# Designing a nanobody against a PTS EIIB type-4 domain-containing protein

The target is a PTS EIIB type-4 domain-containing protein from Bacillota.

Target sequence: MGIIVCRVDDRLIHGQVATSWIRGNNIEVVVVVDDRIAKDATQLSILKVAAPAEVKVYAQSVEKFTEKYKMGILDKYRTMLVFENVYAPLALVENGIPIKTLNLGGMRFKDGRKQITKALSVSEEEERAIHKLHELGVDLEHRQVMADNKVDVMTLL

Starting nanobody, numbered sequentially along the chain: QVQLVESGGGLVQAGGSLRLSCAASGFTFRDYFLWWYRQAPGKEREWVAAINAGADVTWYADSVKGRFTISRDNAKNTVYLQMNSLKPEDTAVYYCNVLVRRPGGGAEEYWGQGTQVTVSA

Predicted starting complex, target first:
């Protein structure tokens, strides 16, 4: 049990996530790890509606998630972590949370970002955070759905 | 206000040693990873080493493994880079770096001013 999928998606949970990543991995619990979203009850309600009915959805700060993980609470559940950005997963790795693979599923273009693929755009600061994750031993892949071929993010930078 | 101030750079002959220091303030130093980067003339800034908050795990770029040692003193809010067996290729401005989480989400990256290391043949 434990952490099965770690995904960055700036749309968080939507149909593609629900059908490919959540159901395709028999995920029982989704945790959105984000200090802002953890305090936003309206956002959490929207996320719960977006996820399959059988899946429990939580939003937690980096600190709270770290505490719960170290208490062993996740050991009995197939858990997916969802992040709006690359900074939260970096902070978890810095706290000692074992993230082996991070899927960069969707980071939409906006001012300050350079487009790398149709679904992946990064700023200079985000690129440095991605390199930090890599230097700490995290495998970074890009694909929108599980059925797509994996692309090693480090070959795209 | 977050500040990082590097010192200890200088001119040294190939095969020599230098110890760099980075004094930090304005954040809870003991809670964060500290990073060293370097930038040679005409090149992009590159990662050199990292150390975790507890000072018990370190990471190094392949080009410096076995020659450089990162360490920290959490009581002094200072990170160090011991550079041994220096090569002309190590000539660069060396920067310490930290990524501090912002209230309300995201993070902000801070750099020191840098310290010049010059290794003569």
């Amino acid at each position: 049990m434990g952490i099965i999928v770690c995904r960055v998606d700036d749309r968080l949970i939507h149909g593609q996530v629900a059908t490919s990543w959540i159901r395709g991995n028999n995920i029982e619990v989704v945790v959105v790890v984000d200090d802002r979203i953890a305090k936003d009850a309206t956002q959490l309600s929207i996320l719960k509606v977006a996820a399959p009915a059988e899946v429990k959805v939580y939003a937690q700060s980096v600190e709270k998630f770290t505490e719960k993980y170290k208490m062993g609470i996740l050991d009995k559940y197939r858990t997916m972590l969802v992040f709006e950005n690359v900074y939260a997963p970096l902070a978890l790795v810095e706290n000692g949370i074992p993230i082996k693979t991070l899927n960069l599923g969707g980071m939409r273009f906006k001012d300050g970002r350079k487009q790398i693929t149709k679904a992946l755009s990064v700023s200079e600061e985000e690129e440095r955070a991605i390199h930090k994750l890599h230097e700490l031993g995290v495998d970074l892949e890009h694909r929108q759905v599980m059925a797509d071929n994996k692309v090693d993010v480090m070959t795209l930078l | 206000q977050v500040q990082l101030v590097e010192s200890g750079g200088g001119l040294v002959q190939a095969g020599g040693s230098l110890r760099l220091s980075c004094a930090a303030s304005g954040f809870t130093f003991r809670d964060y990873f500290l990073w060293w980067y370097r930038q040679a003339p005409g090149k992009e800034r590159e990662w050199v080493a990292a150390i975790n908050a507890g000072a018990d795990v370190t990471w190094y770029a392949d080009s410096v493994k076995g020659r450089f040692t990162i360490s920290r003193d959490n009581a002094k809010n200072t990170v160090y880079l011991q550079m041994n067996s220096l090569k002309p290729e190590d000539t660069a401005v060396y920067y310490c770096n930290v990524l501090v989480r912002r209230p309300g989400g995201g993070a902000e990256e801070y750099w020191g001013q840098g310290t010049q290391v010059t290794v003569s043949a």

All structures and outcomes here are computed predictions, not laboratory measurements.

## Phe33Tyr + Leu99Met + Gly105Arg

Are these binder substitutions positive, negative or null for affinity?

Prediction: Strongly negative, most likely.

In the parent, here the starting design, Phe33 in CDR1 rests against target Glu94 and Leu136. In CDR3, Leu99 meets target Leu90 and Gly105 grazes target Asp35. The variant has no reliable bound structure, and no single substitution can be blamed.

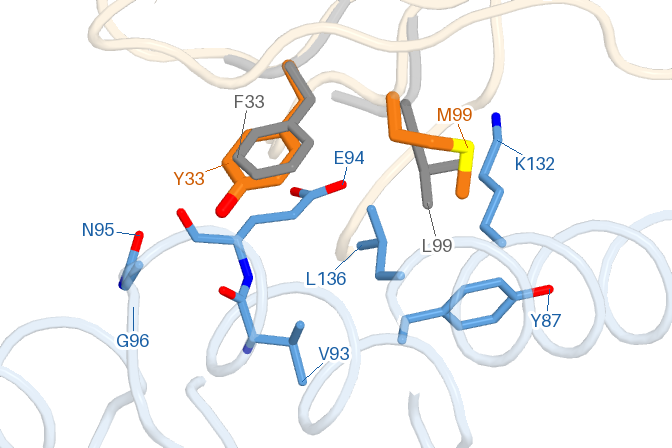
Phe33Tyr + Leu99Met overlaid on the parent's pose near target Tyr87, Glu94 and Leu136, with old side chains gray, new ones orange and target residues blue. Each close-up shows one of several predicted models, with close polar atoms joined by dashes; some don't hold up in repeat predictions, and the text doesn't count them.

## Phe33Met + Glu109Tyr

Is this pair harmful or helpful to the complex?

Prediction: Very harmful.

The parent's Glu109, in CDR3, forms salt bridges with target Arg128 and Lys132. Tyrosine removes that negative charge, while methionine replaces the ring beside target Leu136. The variant cannot be placed with confidence, plausibly because the charge pairing is gone, though either substitution could contribute.

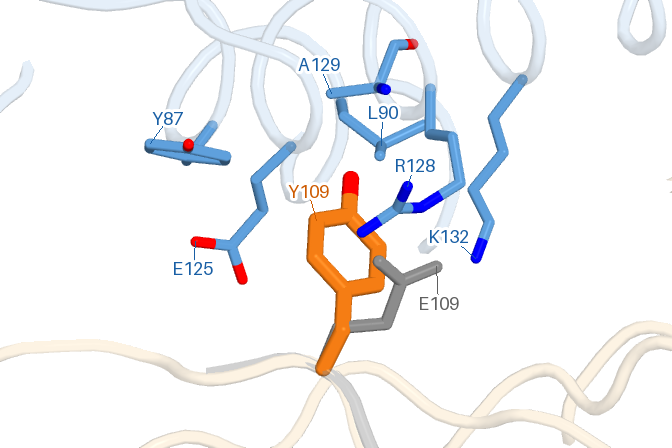
Glu109Tyr overlaid on the parent's pose beside target Glu125, Arg128 and Lys132.

## Gly106Ser

Would swapping the parent for the Gly106Ser variant improve our binder?

Prediction: No, a setback.

Gly106 in CDR3 brushes target Tyr87, whereas serine makes no lasting contact. The backbone of binder Gly105 gains a hydrogen bond to target Asn85, but this does not compensate. The loop may need a shape that glycine adopts more easily.

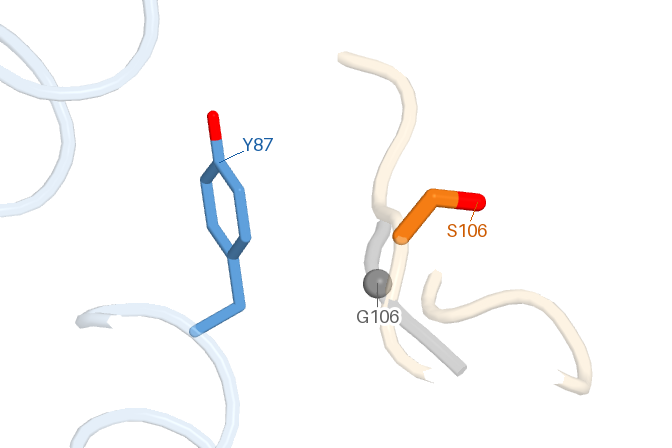
Gly106Ser with target Tyr87.

## Leu99Ile + Arg101Ser

True or false: relative to the parent, would this pair favor binding?

Prediction: False; it would strongly disfavor binding.

In CDR3, Leu99 and Arg101 lie against target Leu90 and Ala91, respectively. Isoleucine branches closer to the backbone than leucine, and serine is much shorter than arginine. Together they may cover this helix poorly, though there is no dependable complex to inspect.

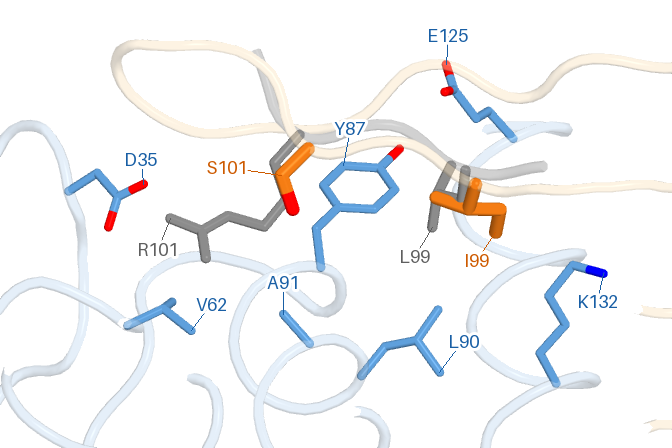
Leu99Ile + Arg101Ser near target Tyr87, Leu90 and Ala91.

## Glu109Arg

What happens to binding if we go with Glu109Arg?

Prediction: Binding gets much weaker.

This lone substitution puts a positive charge where the binder paired with target Arg128 and Lys132, both positive themselves. No convincing binding arrangement remains. The likely reason is that attraction has turned into repulsion.

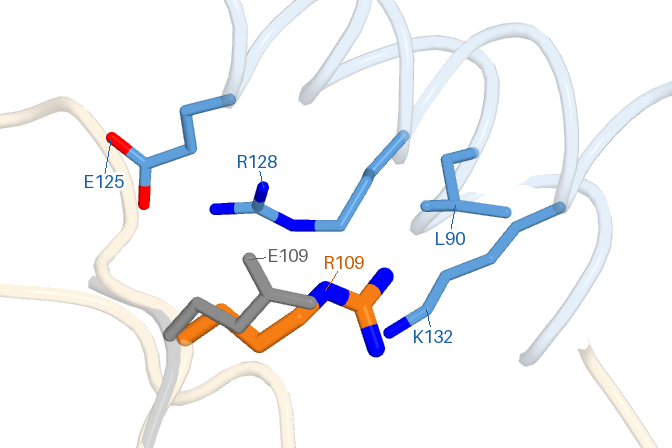
Glu109Arg overlaid on the parent's pose near target Arg128 and Lys132.

## Asn97Tyr

How would you rate Asn97Tyr for affinity: positive, negative or null?

Prediction: Strongly negative, most likely.

Asn97, at the base of CDR3, hydrogen-bonds to target Lys132. Tyrosine can also form hydrogen bonds, but its bulky ring probably holds the hydroxyl too far out to replace the compact amide. The variant's position on the target is uncertain.

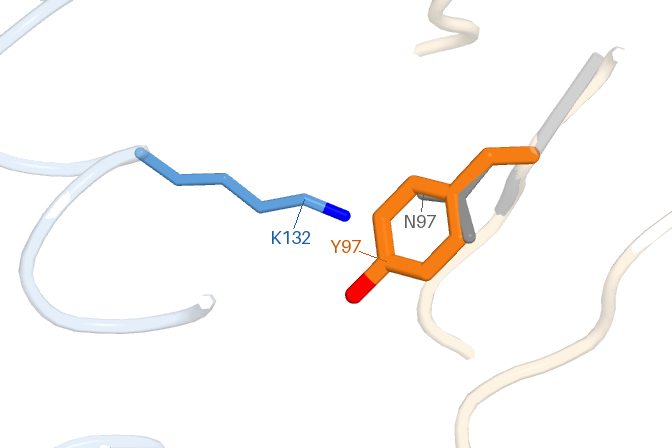
Asn97Tyr overlaid on the parent's pose beside target Lys132.

## Trp35Ile + Gly105Ala + Gly106Arg

Is this combination harmful or helpful to the complex?

Prediction: Very harmful.

Trp35 in CDR1 spreads its ring across target Lys132, Glu135 and Leu136. Isoleucine offers much less surface, and replacing two lightly contacting glycines may stiffen CDR3. Either effect could explain why no reliable complex emerges.

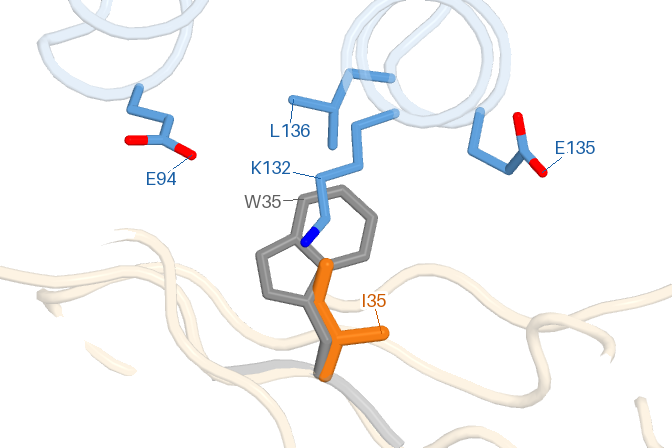
Trp35Ile overlaid on the parent's pose near target Lys132, Glu135 and Leu136.

## Phe33Tyr + Gly105Ser

Would trading the parent for this variant improve our binder?

Prediction: No, a large setback.

Tyrosine adds a hydroxyl to the ring that meets target Glu94 and Leu136, and serine replaces the glycine near target Asp35. Again the binder has no trustworthy placement. The hydroxyl may crowd the site, but both Phe33Tyr variants also replace Gly105, so the causes cannot be separated.

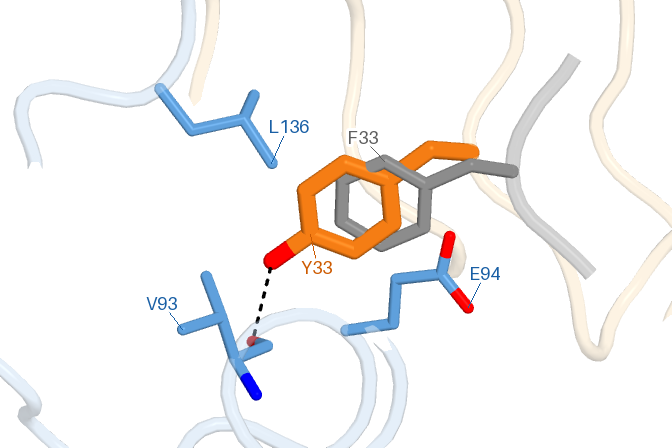
Phe33Tyr beside target Val93, Glu94 and Leu136.

## Phe29Ser + Leu34Asn + Ala107Ser

True or false: would these substitutions favor binding over the parent?

Prediction: False; they would strongly disfavor it.

Ala107 in CDR3 sits against target Tyr87, while Phe29 and Leu34 in CDR1 make no steady target contact. Such hydrophobic residues commonly support a nanobody's fold, so polar replacements may unsettle it. Without a credible bound structure, the part played by Ser107 stays unclear.

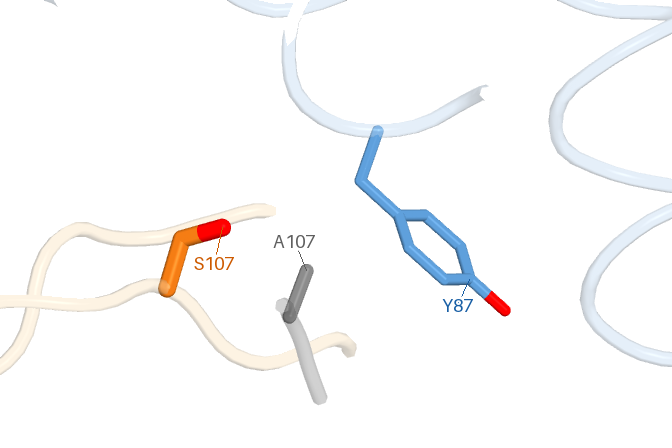
Ala107Ser overlaid on the parent's pose beside target Tyr87.

## Arg101Ile

What happens to binding with Arg101Ile?

Prediction: It gets much weaker.

Binder Arg101 leans on target Ala91, which might seem a good partner for isoleucine, yet the variant finds no well-defined position. A short, branched side chain may lack the reach or the polar tip that suits this site.

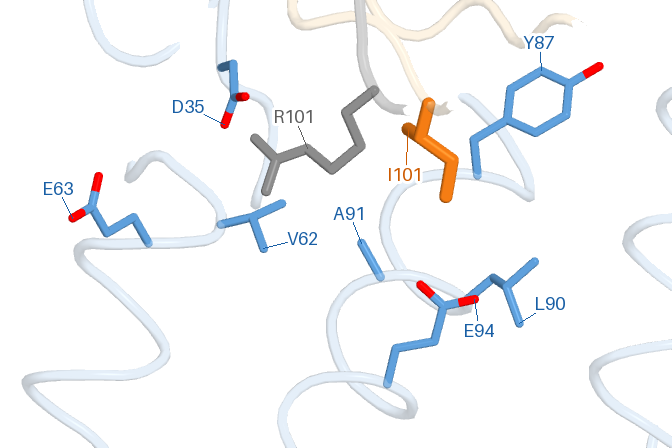
Arg101Ile near target Tyr87, Ala91 and Glu94.

## Ala107Gly

Is Ala107Gly positive, negative or null for affinity?

Prediction: Positive, most likely.

Binder Ala107 presses on target Tyr87, whereas glycine only skims target Tyr87 and Glu125. These lighter contacts do not explain the gain, though losing the methyl group may let CDR3 settle more comfortably. This variant becomes the parent.

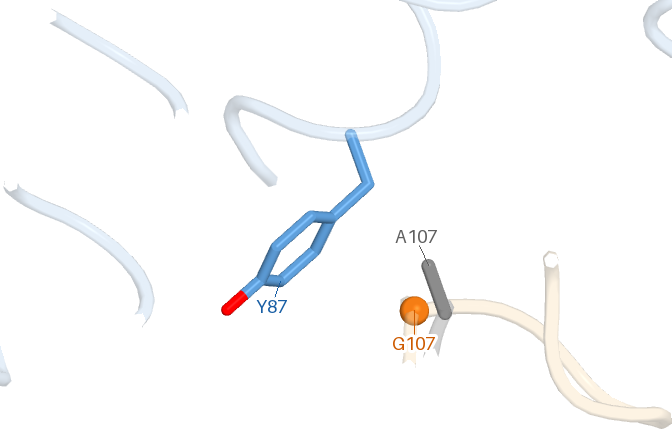
Ala107Gly beside target Tyr87.

## Phe33Ala + Arg102Leu + Glu109Asp

Is this set harmful or helpful to the complex?

Prediction: Helpful.

In the parent, Glu109 has a backbone hydrogen bond with target Glu125 but also brings like charges close together. The shorter Asp109 sheds both interactions and keeps the salt bridges to target Arg128 and Lys132, possibly easing repulsion. Binder Ala33 still meets target Glu94 but releases Leu136, and position 102 in CDR3 makes no steady contact before or after.

Elsewhere, binder Tyr37 gains a hydrogen bond to target Glu135, Ala53 bonds backbone to backbone with target Glu94, and Leu99 reaches target Ala129. The credit cannot be divided, and all three substitutions pass into the new parent.

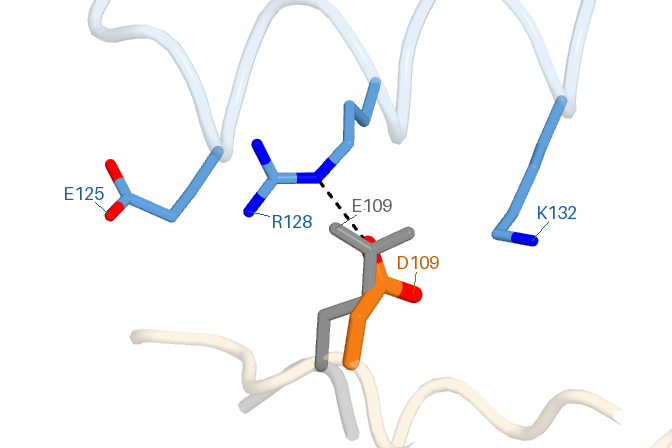
Glu109Asp with target Glu125, Arg128 and Lys132.

## Leu99Met

Would swapping the parent for the Leu99Met variant improve our binder?

Prediction: No, it is a lateral change.

Binder Leu99 now contacts target Tyr87, Ala129 and Lys132. Methionine keeps these and adds target Leu90 and Arg128, but the cost of ordering a more flexible side chain may offset the wider contact. The parent keeps leucine.

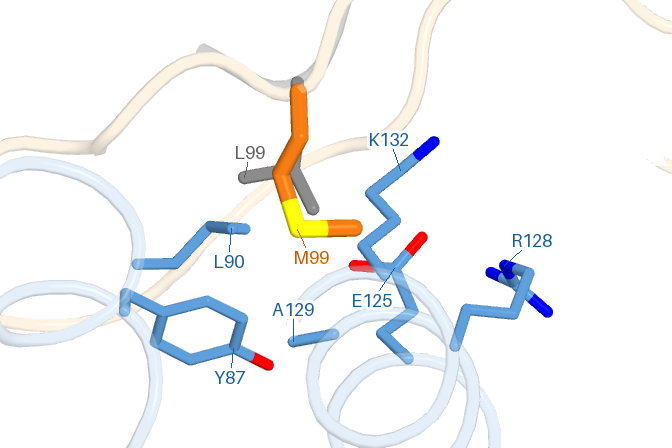
Leu99Met among target Tyr87, Leu90, Arg128, Ala129 and Lys132.

## Ala53Ser + Arg101Tyr + Gly107Ser

True or false: relative to the parent, would this combination favor binding?

Prediction: False; it would strongly disfavor binding.

Binder Tyr101 keeps the contact with target Ala91, adds Tyr87 and hydrogen-bonds to Glu94. However, Ser53 in CDR2 loses the backbone bond to target Glu94, and Ser107 presses on target Tyr87 where glycine only brushed it. Binder Leu99 loses target Tyr87 and Ala129, and Gly105 loses a backbone hydrogen bond to target Asn85. A side chain at 107 may displace the loop, which would fit the earlier preference for glycine over alanine.

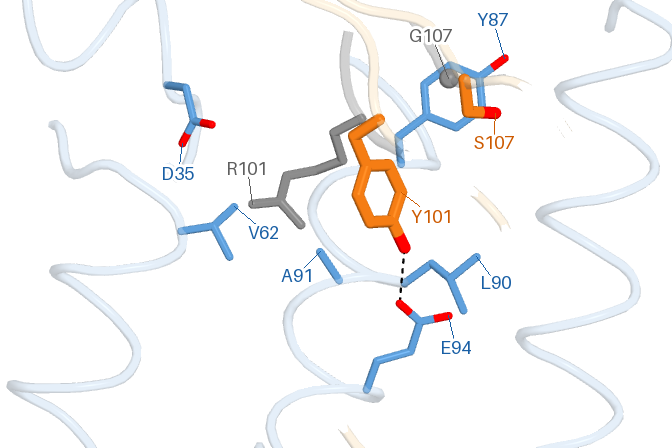
Arg101Tyr + Gly107Ser near target Tyr87, Ala91 and Glu94.

## Val57Ile + Arg101Tyr

What happens to binding if we go with this pair?

Prediction: It improves greatly.

Where arginine rested on target Ala91, Tyr101 again adds ring contact with target Tyr87 and a hydrogen bond to Glu94. In CDR2, Val57 made no steady contact, while the longer Ile57 just reaches target Glu94, Asn95 and Gly96. Binder Asn52 gains a hydrogen bond to the backbone of target Glu94, and binder Trp59 settles against that same residue.

The binder gives up the Ala53 and Gly105 hydrogen bonds and Leu99's contact with target Ala129, so these appear dispensable. Tyrosine seems well suited to this helix, but it is never tried alone, and its two variants fare very differently. Both substitutions are kept.

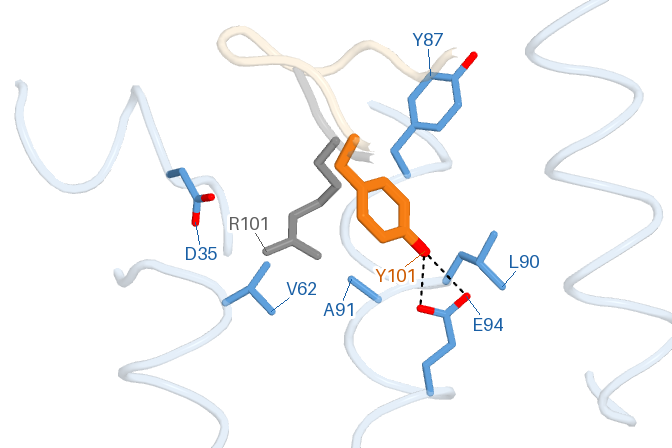
Arg101Tyr beside target Tyr87, Leu90, Ala91 and Glu94.

## What this target wants from a binder

The best design carries Phe33Ala + Val57Ile + Arg101Tyr + Arg102Leu + Ala107Gly + Glu109Asp. It is predicted to bind far better than the start, with a confidently modelled interface.

Final sequence: QVQLVESGGGLVQAGGSLRLSCAASGFTFRDYALWWYRQAPGKEREWVAAINAGADITWYADSVKGRFTISRDNAKNTVYLQMNSLKPEDTAVYYCNVLVYLPGGGGEDYWGQGTQVTVSA

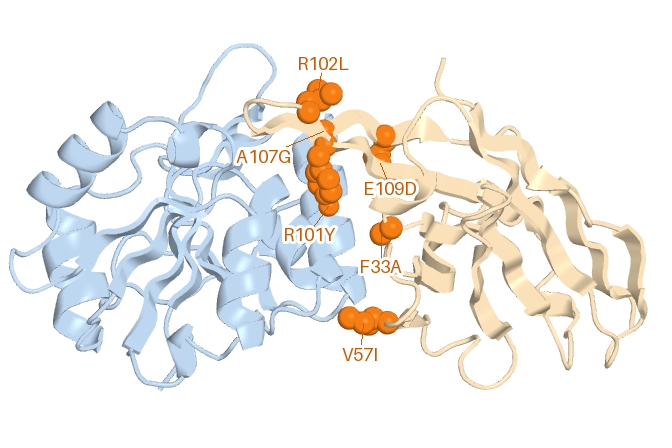
The final complex, with the target pale blue, the binder pale orange and side chains that differ from the start as orange spheres.

The predictions favor an acidic side chain at binder position 109, facing target Arg128 and Lys132, with compact Asn97 also bonding to Lys132. Aromatic residues cover the rest of that helix: binder Trp35 and Trp59 meet target Leu136, Trp47 meets target Glu135, and Tyr37 hydrogen-bonds to target Lys132 and Glu135.

On the neighboring helix, the favored design surrounds target Glu94 with binder Ala33, Asn52, Trp59 and Tyr101, whose ring also covers target Tyr87 and Ala91. Binder position 99 accepts hydrophobic leucine or methionine, while 106 and 107 do best as glycine.

The single substitutions argue against a positive charge at 109, a bulky ring at 97, isoleucine at 101 and side chains at 106 or 107. Less directly, the combined ones caution against shrinking Trp35, placing tyrosine at 33, replacing Gly105 or making Phe29 and Leu34 polar.